Mutating a nanobody against an XRE family transcriptional regulator

The target was an XRE family transcriptional regulator from Eubacteriales, possibly a single domain of the full protein.

Target sequence: MFNNLNAEMARKKISIKALAEITGINYESLKNKMSGATEFKRNEMIQIKKEFPECSLDYLFATEDEKEV

Starting nanobody (VHH): QVQLVESGGGLVQAGGSLKVSCAASGRTLSVLSVAWFRQAPGKEREFVSGINSEGGTNYADSVKGRFTISRDNTKNTVSLQMDSLKPEDTAVYYCAASASGDLDRRAEEGYGYWGQGTQVTVSS

Co-folded model of the target and the binder:
Amino acid sequence: MFNNLNAEMARKKISIKALAEITGINYESLKNKMSGATEFKRNEMIQIKKEFPECSLDYLFATEDEKEV
Amino acid sequence: QVQLVESGGGLVQAGGSLKVSCAASGRTLSVLSVAWFRQAPGKEREFVSGINSEGGTNYADSVKGRFTISRDNTKNTVSLQMDSLKPEDTAVYYCAASASGDLDRRAEEGYGYWGQGTQVTVSS
């Protein structure tokens, strides 16, 4: 679960649909990646980061549960 | 990723009107926020007006009452109608896009995708 990315999206009122449109990532694919069902590619993370210039990639894509797997 | 193209710039006399438009190819602007910024010679780029996906608008104080931002989702465009133009409005006008719905975003750092700009020149 990407708690930091979710929090920053909420702060800026960014919907998943809007994020998909501006980055060019397919909407259903983006939903699966944000839920953790599939992994983000590096270029996808870079495109998402453009919407959060004040945040590092490490911060945005940190997971609290990464310890298990 | 979104590609933005401005059009409609030109030379106009003071007191005149001009409309600049921002179009996207291959992407739908209807779910995005779009803002206009401008940069006059020797000045920093400044916020002019913005419109979010719900139709909410915001304007810099210097243009309120003279400029009107609008969205046409059928044409996939955002336009800025500029009335009662002054020489101080002379600048390169840029459109910028963001996925954020926040209307208080006036800083250029909040926009990741920018057009090339269109020149507006207001003669006295």

The site was mostly helical. It combined hydrophobic target residues (Ile14, Ala18, Ile22) with lysines (Lys12, Lys13, Lys17, Lys50) and the polar groups of Glu21, Gln47 and Glu51. The nanobody met it through CDR1 and CDR3, numbered here sequentially along the chain. All structures were predicted, and every binding outcome was computed from them rather than measured.

The first step was T28N+A99K. In CDR1, Thr28 lay against the target's Glu21 and hydrogen-bonded to it through its backbone. In CDR3, Ala99 nestled among the target's Ile14, Ala18 and Glu51, with a backbone hydrogen bond to Glu51. Following these mutations, the nanobody was predicted to bind far less tightly, and no reliable complex emerged. A lysine may not fit the alanine's snug, largely hydrophobic spot, but neither mutation was tested alone.

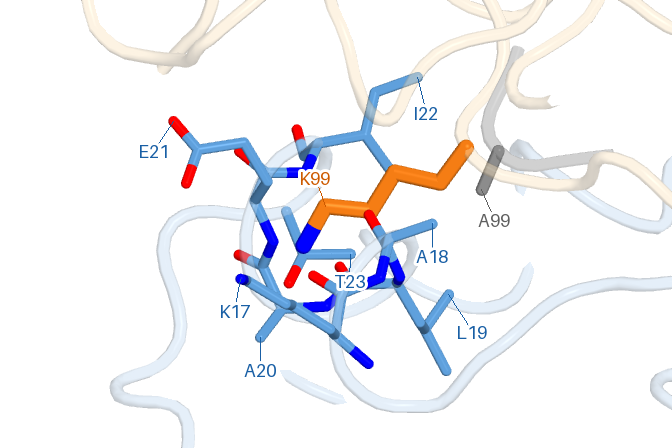
A99K laid onto the earlier pose near target residues Lys17 to Thr23, with the old side chain gray, the new one orange and the target blue. Throughout, dashed lines are the polar contacts of just the one model drawn; the description keeps to bonds found in a majority of the models.

Next came D102L, at a CDR3 aspartate that only grazed the target's Lys12 and Lys13. The mutation helped predicted binding and gave a new best design so far. Leu102 rested against both lysines. Their long hydrocarbon stems probably offered a nonpolar surface that suited leucine better than a short, charged side chain.

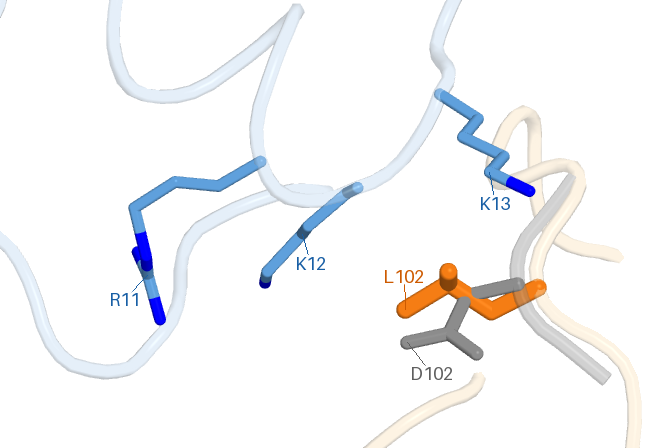
D102L beside the target's Arg11, Lys12 and Lys13.

S100G removed a CDR3 side chain that touched the target's Lys12 and hydrogen-bonded to its backbone. Computed affinity turned out far lower, and the nanobody could not be placed with confidence. Glycine lacks the hydroxyl and adds flexibility, either of which could have unsettled the loop.

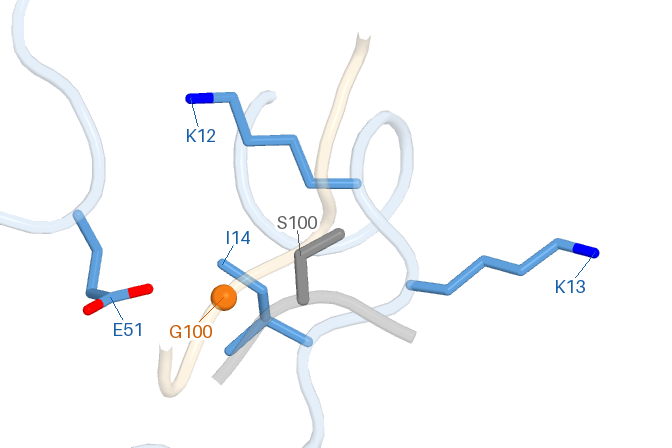
S100G laid onto the earlier pose near the target's Lys12, Lys13, Ile14 and Glu51.

R27H changed a CDR1 arginine that lay along the target's Glu21 and Gly24. The variant was predicted to be looser than the best design so far. His27 hydrogen-bonded to both the side chain and backbone of Glu21, but the nanobody's Gln1 lost its hold on the target's Gln47. The new bonds apparently did not repay that loss and the loss of arginine's packing.

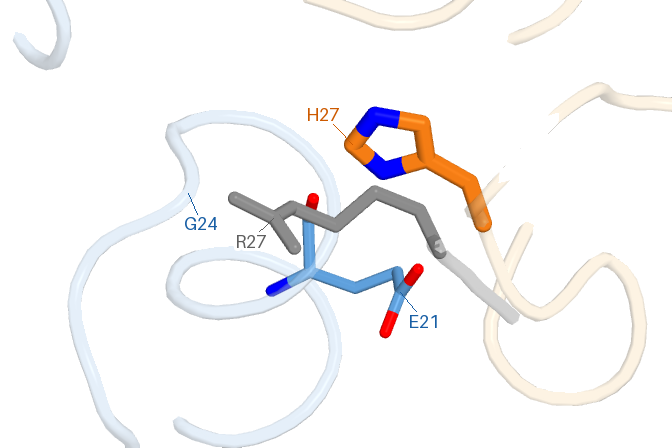
R27H with the target's Glu21 and Gly24.

G112S added a side chain where CDR3 had only brushed the target's Lys50 and Glu51. With it, the nanobody was expected to bind far less tightly. Ser112 hydrogen-bonded to Glu51, and the nanobody's Arg27 and Tyr113 gained bonds to the target backbone at Glu21 and Ile22, respectively. However, Tyr113 lost its packing on Lys50 and its bond to the Gln47 backbone, suggesting that the serine had pushed its neighbor out of a favorable position.

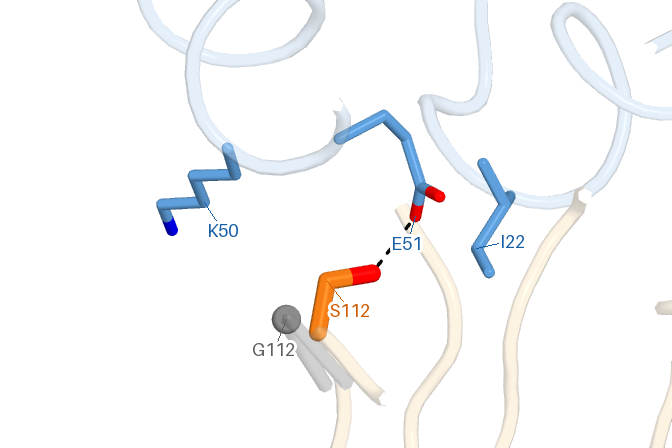
G112S near the target's Ile22, Lys50 and Glu51.

L102R replaced the leucine resting on the target's Lys12 and Lys13. This hurt modelled binding. Arg102 hydrogen-bonded to the backbone of the target's Arg11 and kept contact with Lys12, but no longer leaned on Lys13. Reduced packing and a positive charge on a basic stretch were plausible causes.

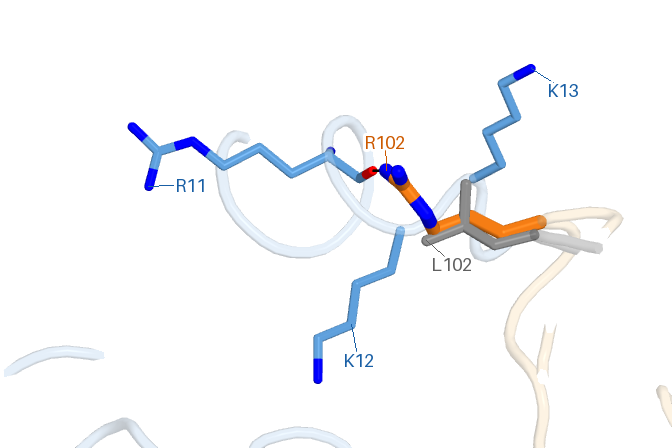
L102R beside the target's Arg11, Lys12 and Lys13.

S98E+L102Q changed the same leucine together with CDR3's Ser98, which hydrogen-bonded to the target's Glu51. Predicted affinity fell sharply, with no dependable binding arrangement. Glu98 would have put like charges together, and Gln102 would have been more polar against the lysine stems. Their effects could not be separated.

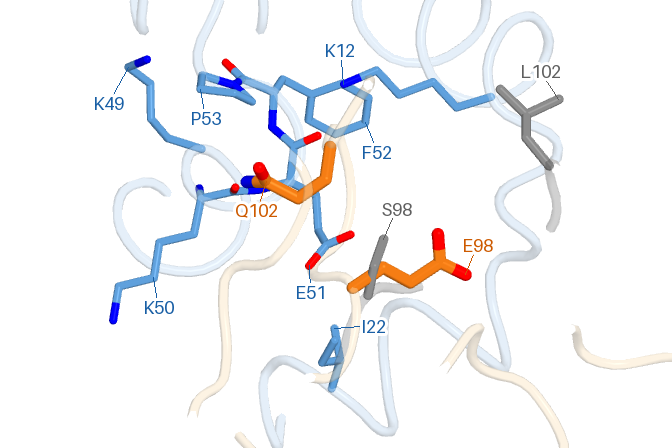
S98E+L102Q laid onto the earlier pose near the target's Lys12, Ile22 and Lys49 to Pro53.

A97K lengthened a CDR3 alanine that made only glancing contact with the target's Ile22 and Glu51. The model rated it far looser than the best design so far and gave no trustworthy pose. A long, charged side chain was probably hard to accommodate beside the hydrophobic Ile22.

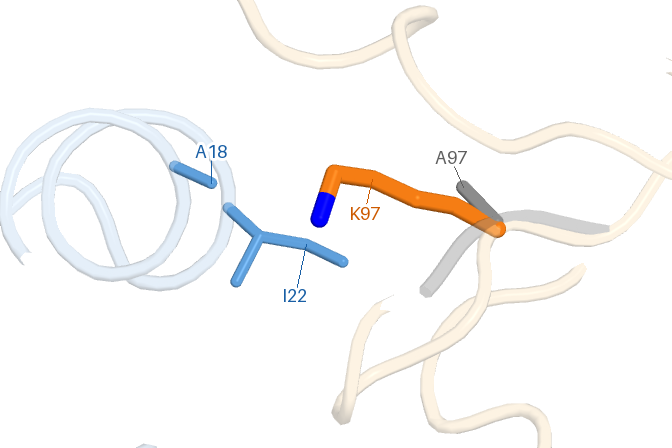
A97K laid onto the earlier pose near the target's Ala18 and Ile22.

S98L+S100A replaced two CDR3 serines, the first bonded to the target's Glu51 and the second lying on Lys12 and bonded to its backbone. The nanobody was then predicted to bind much more weakly, and its placement was uncertain. Both hydroxyls were gone and position 98 was bulkier, so no single cause could be assigned.

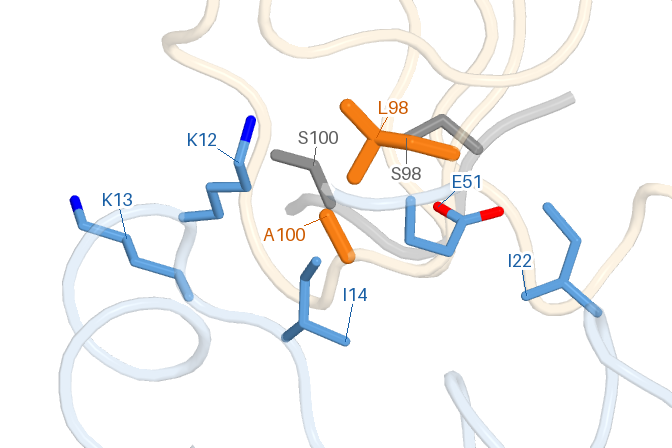
S98L+S100A with the target's Lys12, Lys13, Ile14, Ile22 and Glu51.

V31T altered a CDR1 valine seated against the target's Lys17, Ala18 and Glu21. It badly hurt predicted binding, leaving no convincing complex. Threonine has nearly the shape of valine but swaps a methyl for a hydroxyl, so this spot seemed to need a nonpolar surface.

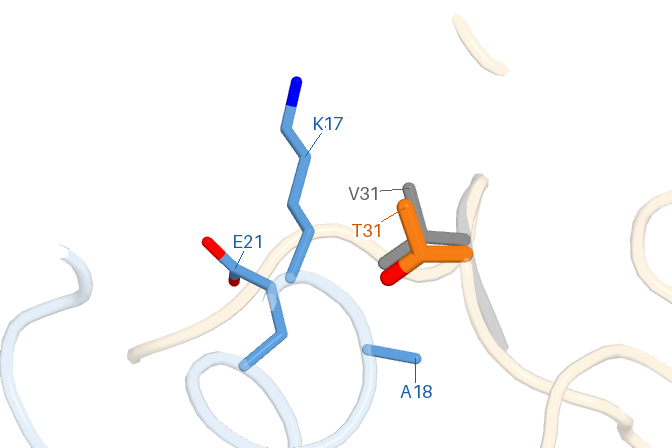
V31T laid onto the earlier pose near the target's Lys17, Ala18 and Glu21.

L102W put a large ring in place of the leucine on the target's Lys12 and Lys13. Modelled affinity came out lower. Trp102 still covered both lysines and added a hydrogen bond to the Arg11 backbone, so the contacts did not explain the decline.

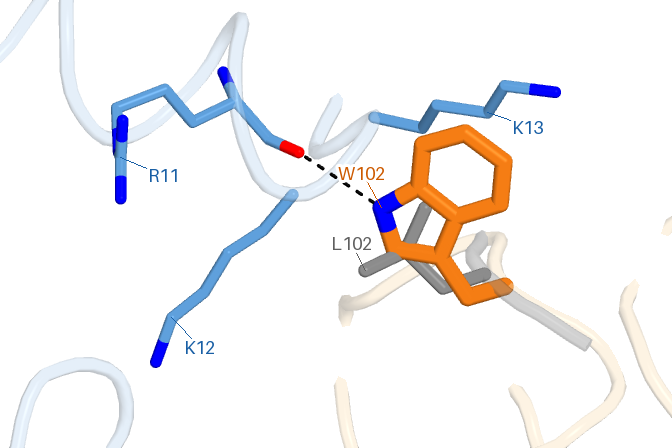
L102W beside the target's Arg11, Lys12 and Lys13.

G112S+Y113R changed adjacent CDR3 residues. Gly112 skimmed the target's Lys50 and Glu51, while Tyr113 lay against Ile22 and Lys50 and hydrogen-bonded to the side chain and backbone of Gln47. The pair was predicted to be tighter and became the best design so far.

Ser112 packed against Lys50 and bonded to Glu51. Arg113 formed a salt bridge with Glu51, touched Ile22, and hydrogen-bonded to Gln47 and the Ile22 backbone, although it sat near the like charge of Lys50. Elsewhere in the nanobody, Arg27 gained a bond to the target's Gly24 backbone, Ser98 lost its bond to Glu51, and Gln1 stopped packing on Gln47. Since G112S alone had fared so poorly, the arginine evidently made the difference, perhaps through its salt bridge. Whether it needed the serine was not tested.

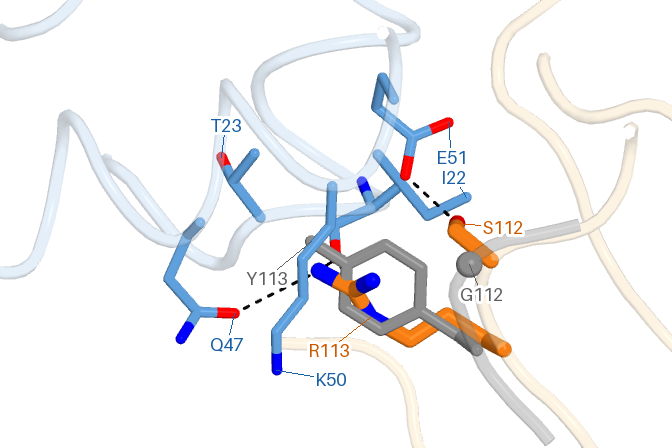
G112S+Y113R with the target's Ile22, Thr23, Gln47, Lys50 and Glu51.

L32E changed the CDR1 leucine covering the target's Ala18 and Ile22. Binding was expected to be far weaker, and no credible pose was found. The likely cost was placing a carboxylate on a hydrophobic patch, close to the target's own Glu21.

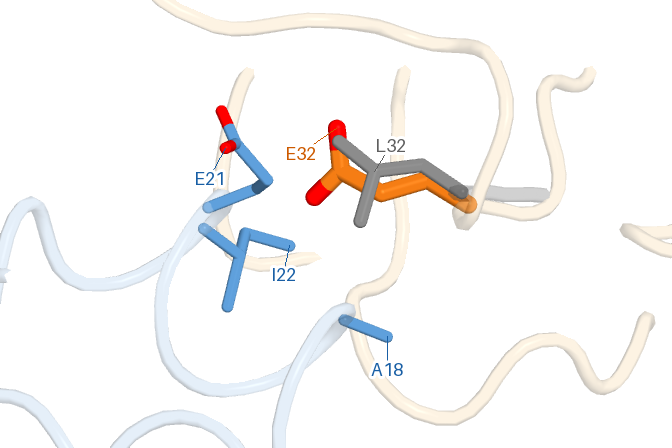
L32E laid onto the earlier pose near the target's Ala18, Glu21 and Ile22.

A97F enlarged the alanine that just reached the target's Ile22. The mutation hurt computed binding. Phe97 did pack against Ile22, but the nanobody's Val2 lost contact with that residue. In CDR1, Arg27 left the target's Gly24 for the Glu21 backbone, and Leu32 picked up contact with Glu21. Taken with A97K, this suggested little room at position 97.

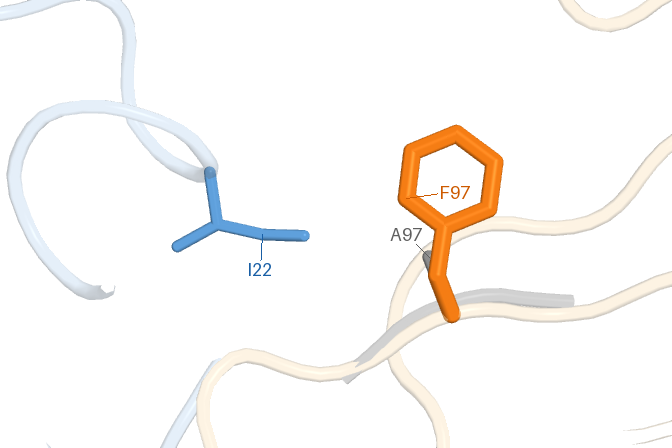
A97F next to the target's Ile22.

T28R replaced the threonine whose backbone hydrogen-bonded to the target's Glu21. Predicted affinity turned out lower. Arg28 kept that bond and lay against Glu21 without forming a salt bridge. Nothing in these contacts accounted for the drop.

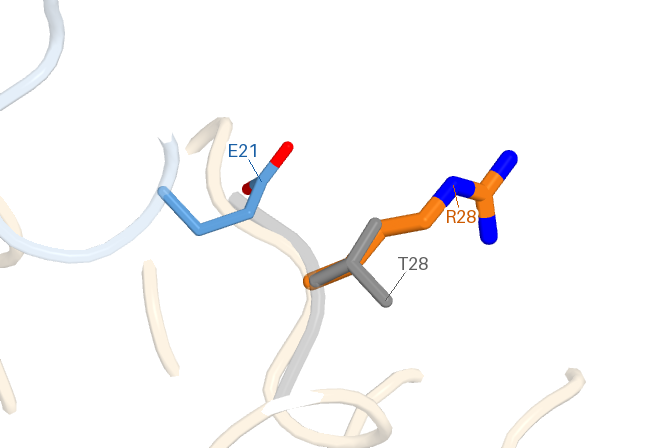
T28R next to the target's Glu21.

S100G+S112D removed the serine bonded to the target's Lys12 backbone and the serine that touched Lys50 and bonded to Glu51. The variant was modelled as far looser, with no well-defined pose. S100G had already done comparable damage in an earlier design and may have sufficed here, though Asp112 could also have repelled Glu51.

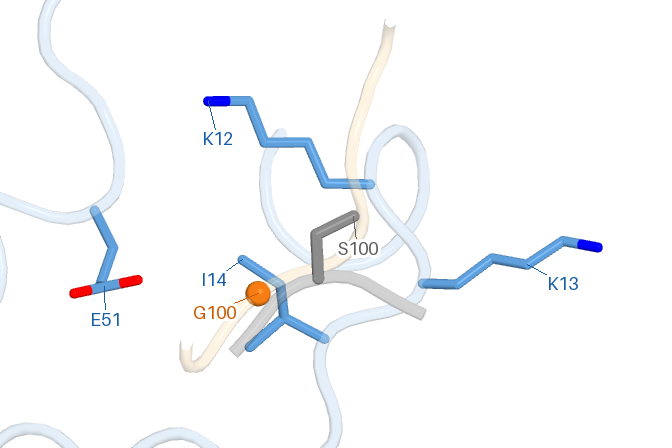
S100G laid onto the earlier pose near the target's Lys12, Lys13, Ile14 and Glu51.

E109V changed a CDR3 glutamate at the edge of the interface, in faint contact with the target's Pro53. The nanobody was predicted to bind more tightly, and this became the best design so far. Val109 only brushed the target's Lys12, Pro53 and Glu54, while the nanobody's Arg105 no longer sat close to Lys12. The gain may have come from easing that repulsion and removing a negative charge near Glu54.

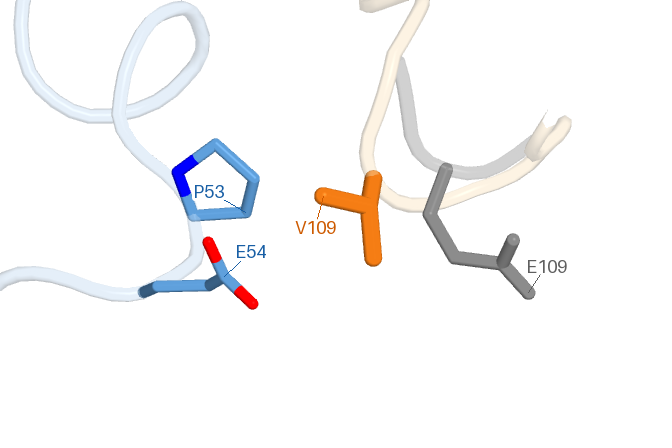
E109V near the target's Pro53 and Glu54.

L32F put an aromatic ring in place of the leucine on the target's Ala18 and Ile22. It greatly hurt predicted binding. Phe32 kept both contacts and reached Glu21, but the nanobody's Gln1 lost its hydrogen bond to the target's Gln47. The bulkier side chain may have shifted the fit, although these small changes hardly explained so large a fall.

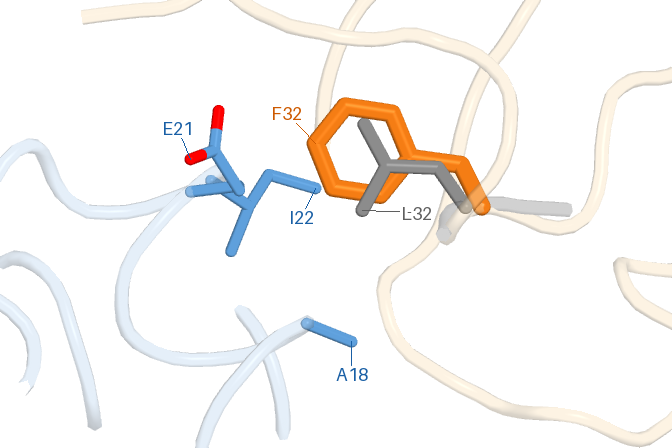
L32F with the target's Ala18, Glu21 and Ile22.

The best design overall carried D102L+E109V+G112S+Y113R. It was predicted to bind far better than the start, with a confidently modelled interface that also included a salt bridge from its Arg106 to the target's Glu54.

Final sequence: QVQLVESGGGLVQAGGSLKVSCAASGRTLSVLSVAWFRQAPGKEREFVSGINSEGGTNYADSVKGRFTISRDNTKNTVSLQMDSLKPEDTAVYYCAASASGLLDRRAEVGYSRWGQGTQVTVSS

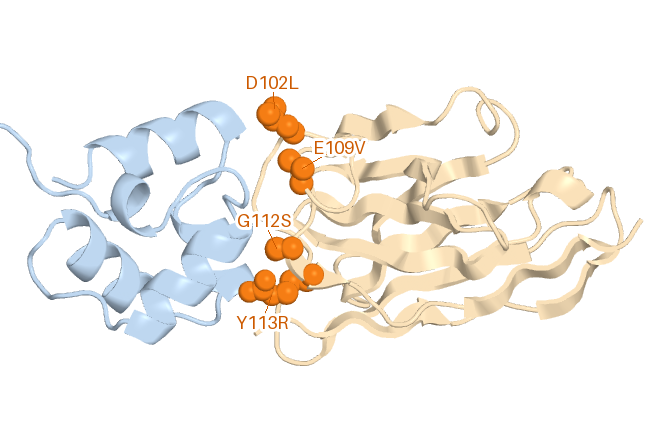
The whole final complex, with the target pale blue, the nanobody pale orange and the side chains that differ from the start as orange spheres.

The predictions favored compact, nonpolar side chains over the target's Ile14, Ala18 and Ile22, supplied by the nanobody's Val31, Leu32 and Ala99, with Ala97 kept small. Along the target's Lys12 and Lys13, they favored backbone hydrogen bonds from Ser100 and Gly101, with leucine at 102 ahead of aspartate, arginine or tryptophan. The target's Gln47, Lys50 and Glu51 were best served by Ser112 and Arg113 together. Arg27 and Thr28 remained the preferred partners for the target's Glu21, and valine was preferred to glutamate at nanobody position 109.

The predictions disfavored polarity at nanobody position 31, charge or extra bulk at 32 and 97, glycine at 100, and serine at 112 while tyrosine remained at 113. An added hydrogen bond or a larger contact was often not enough to improve predicted binding, particularly when neighboring contacts were lost.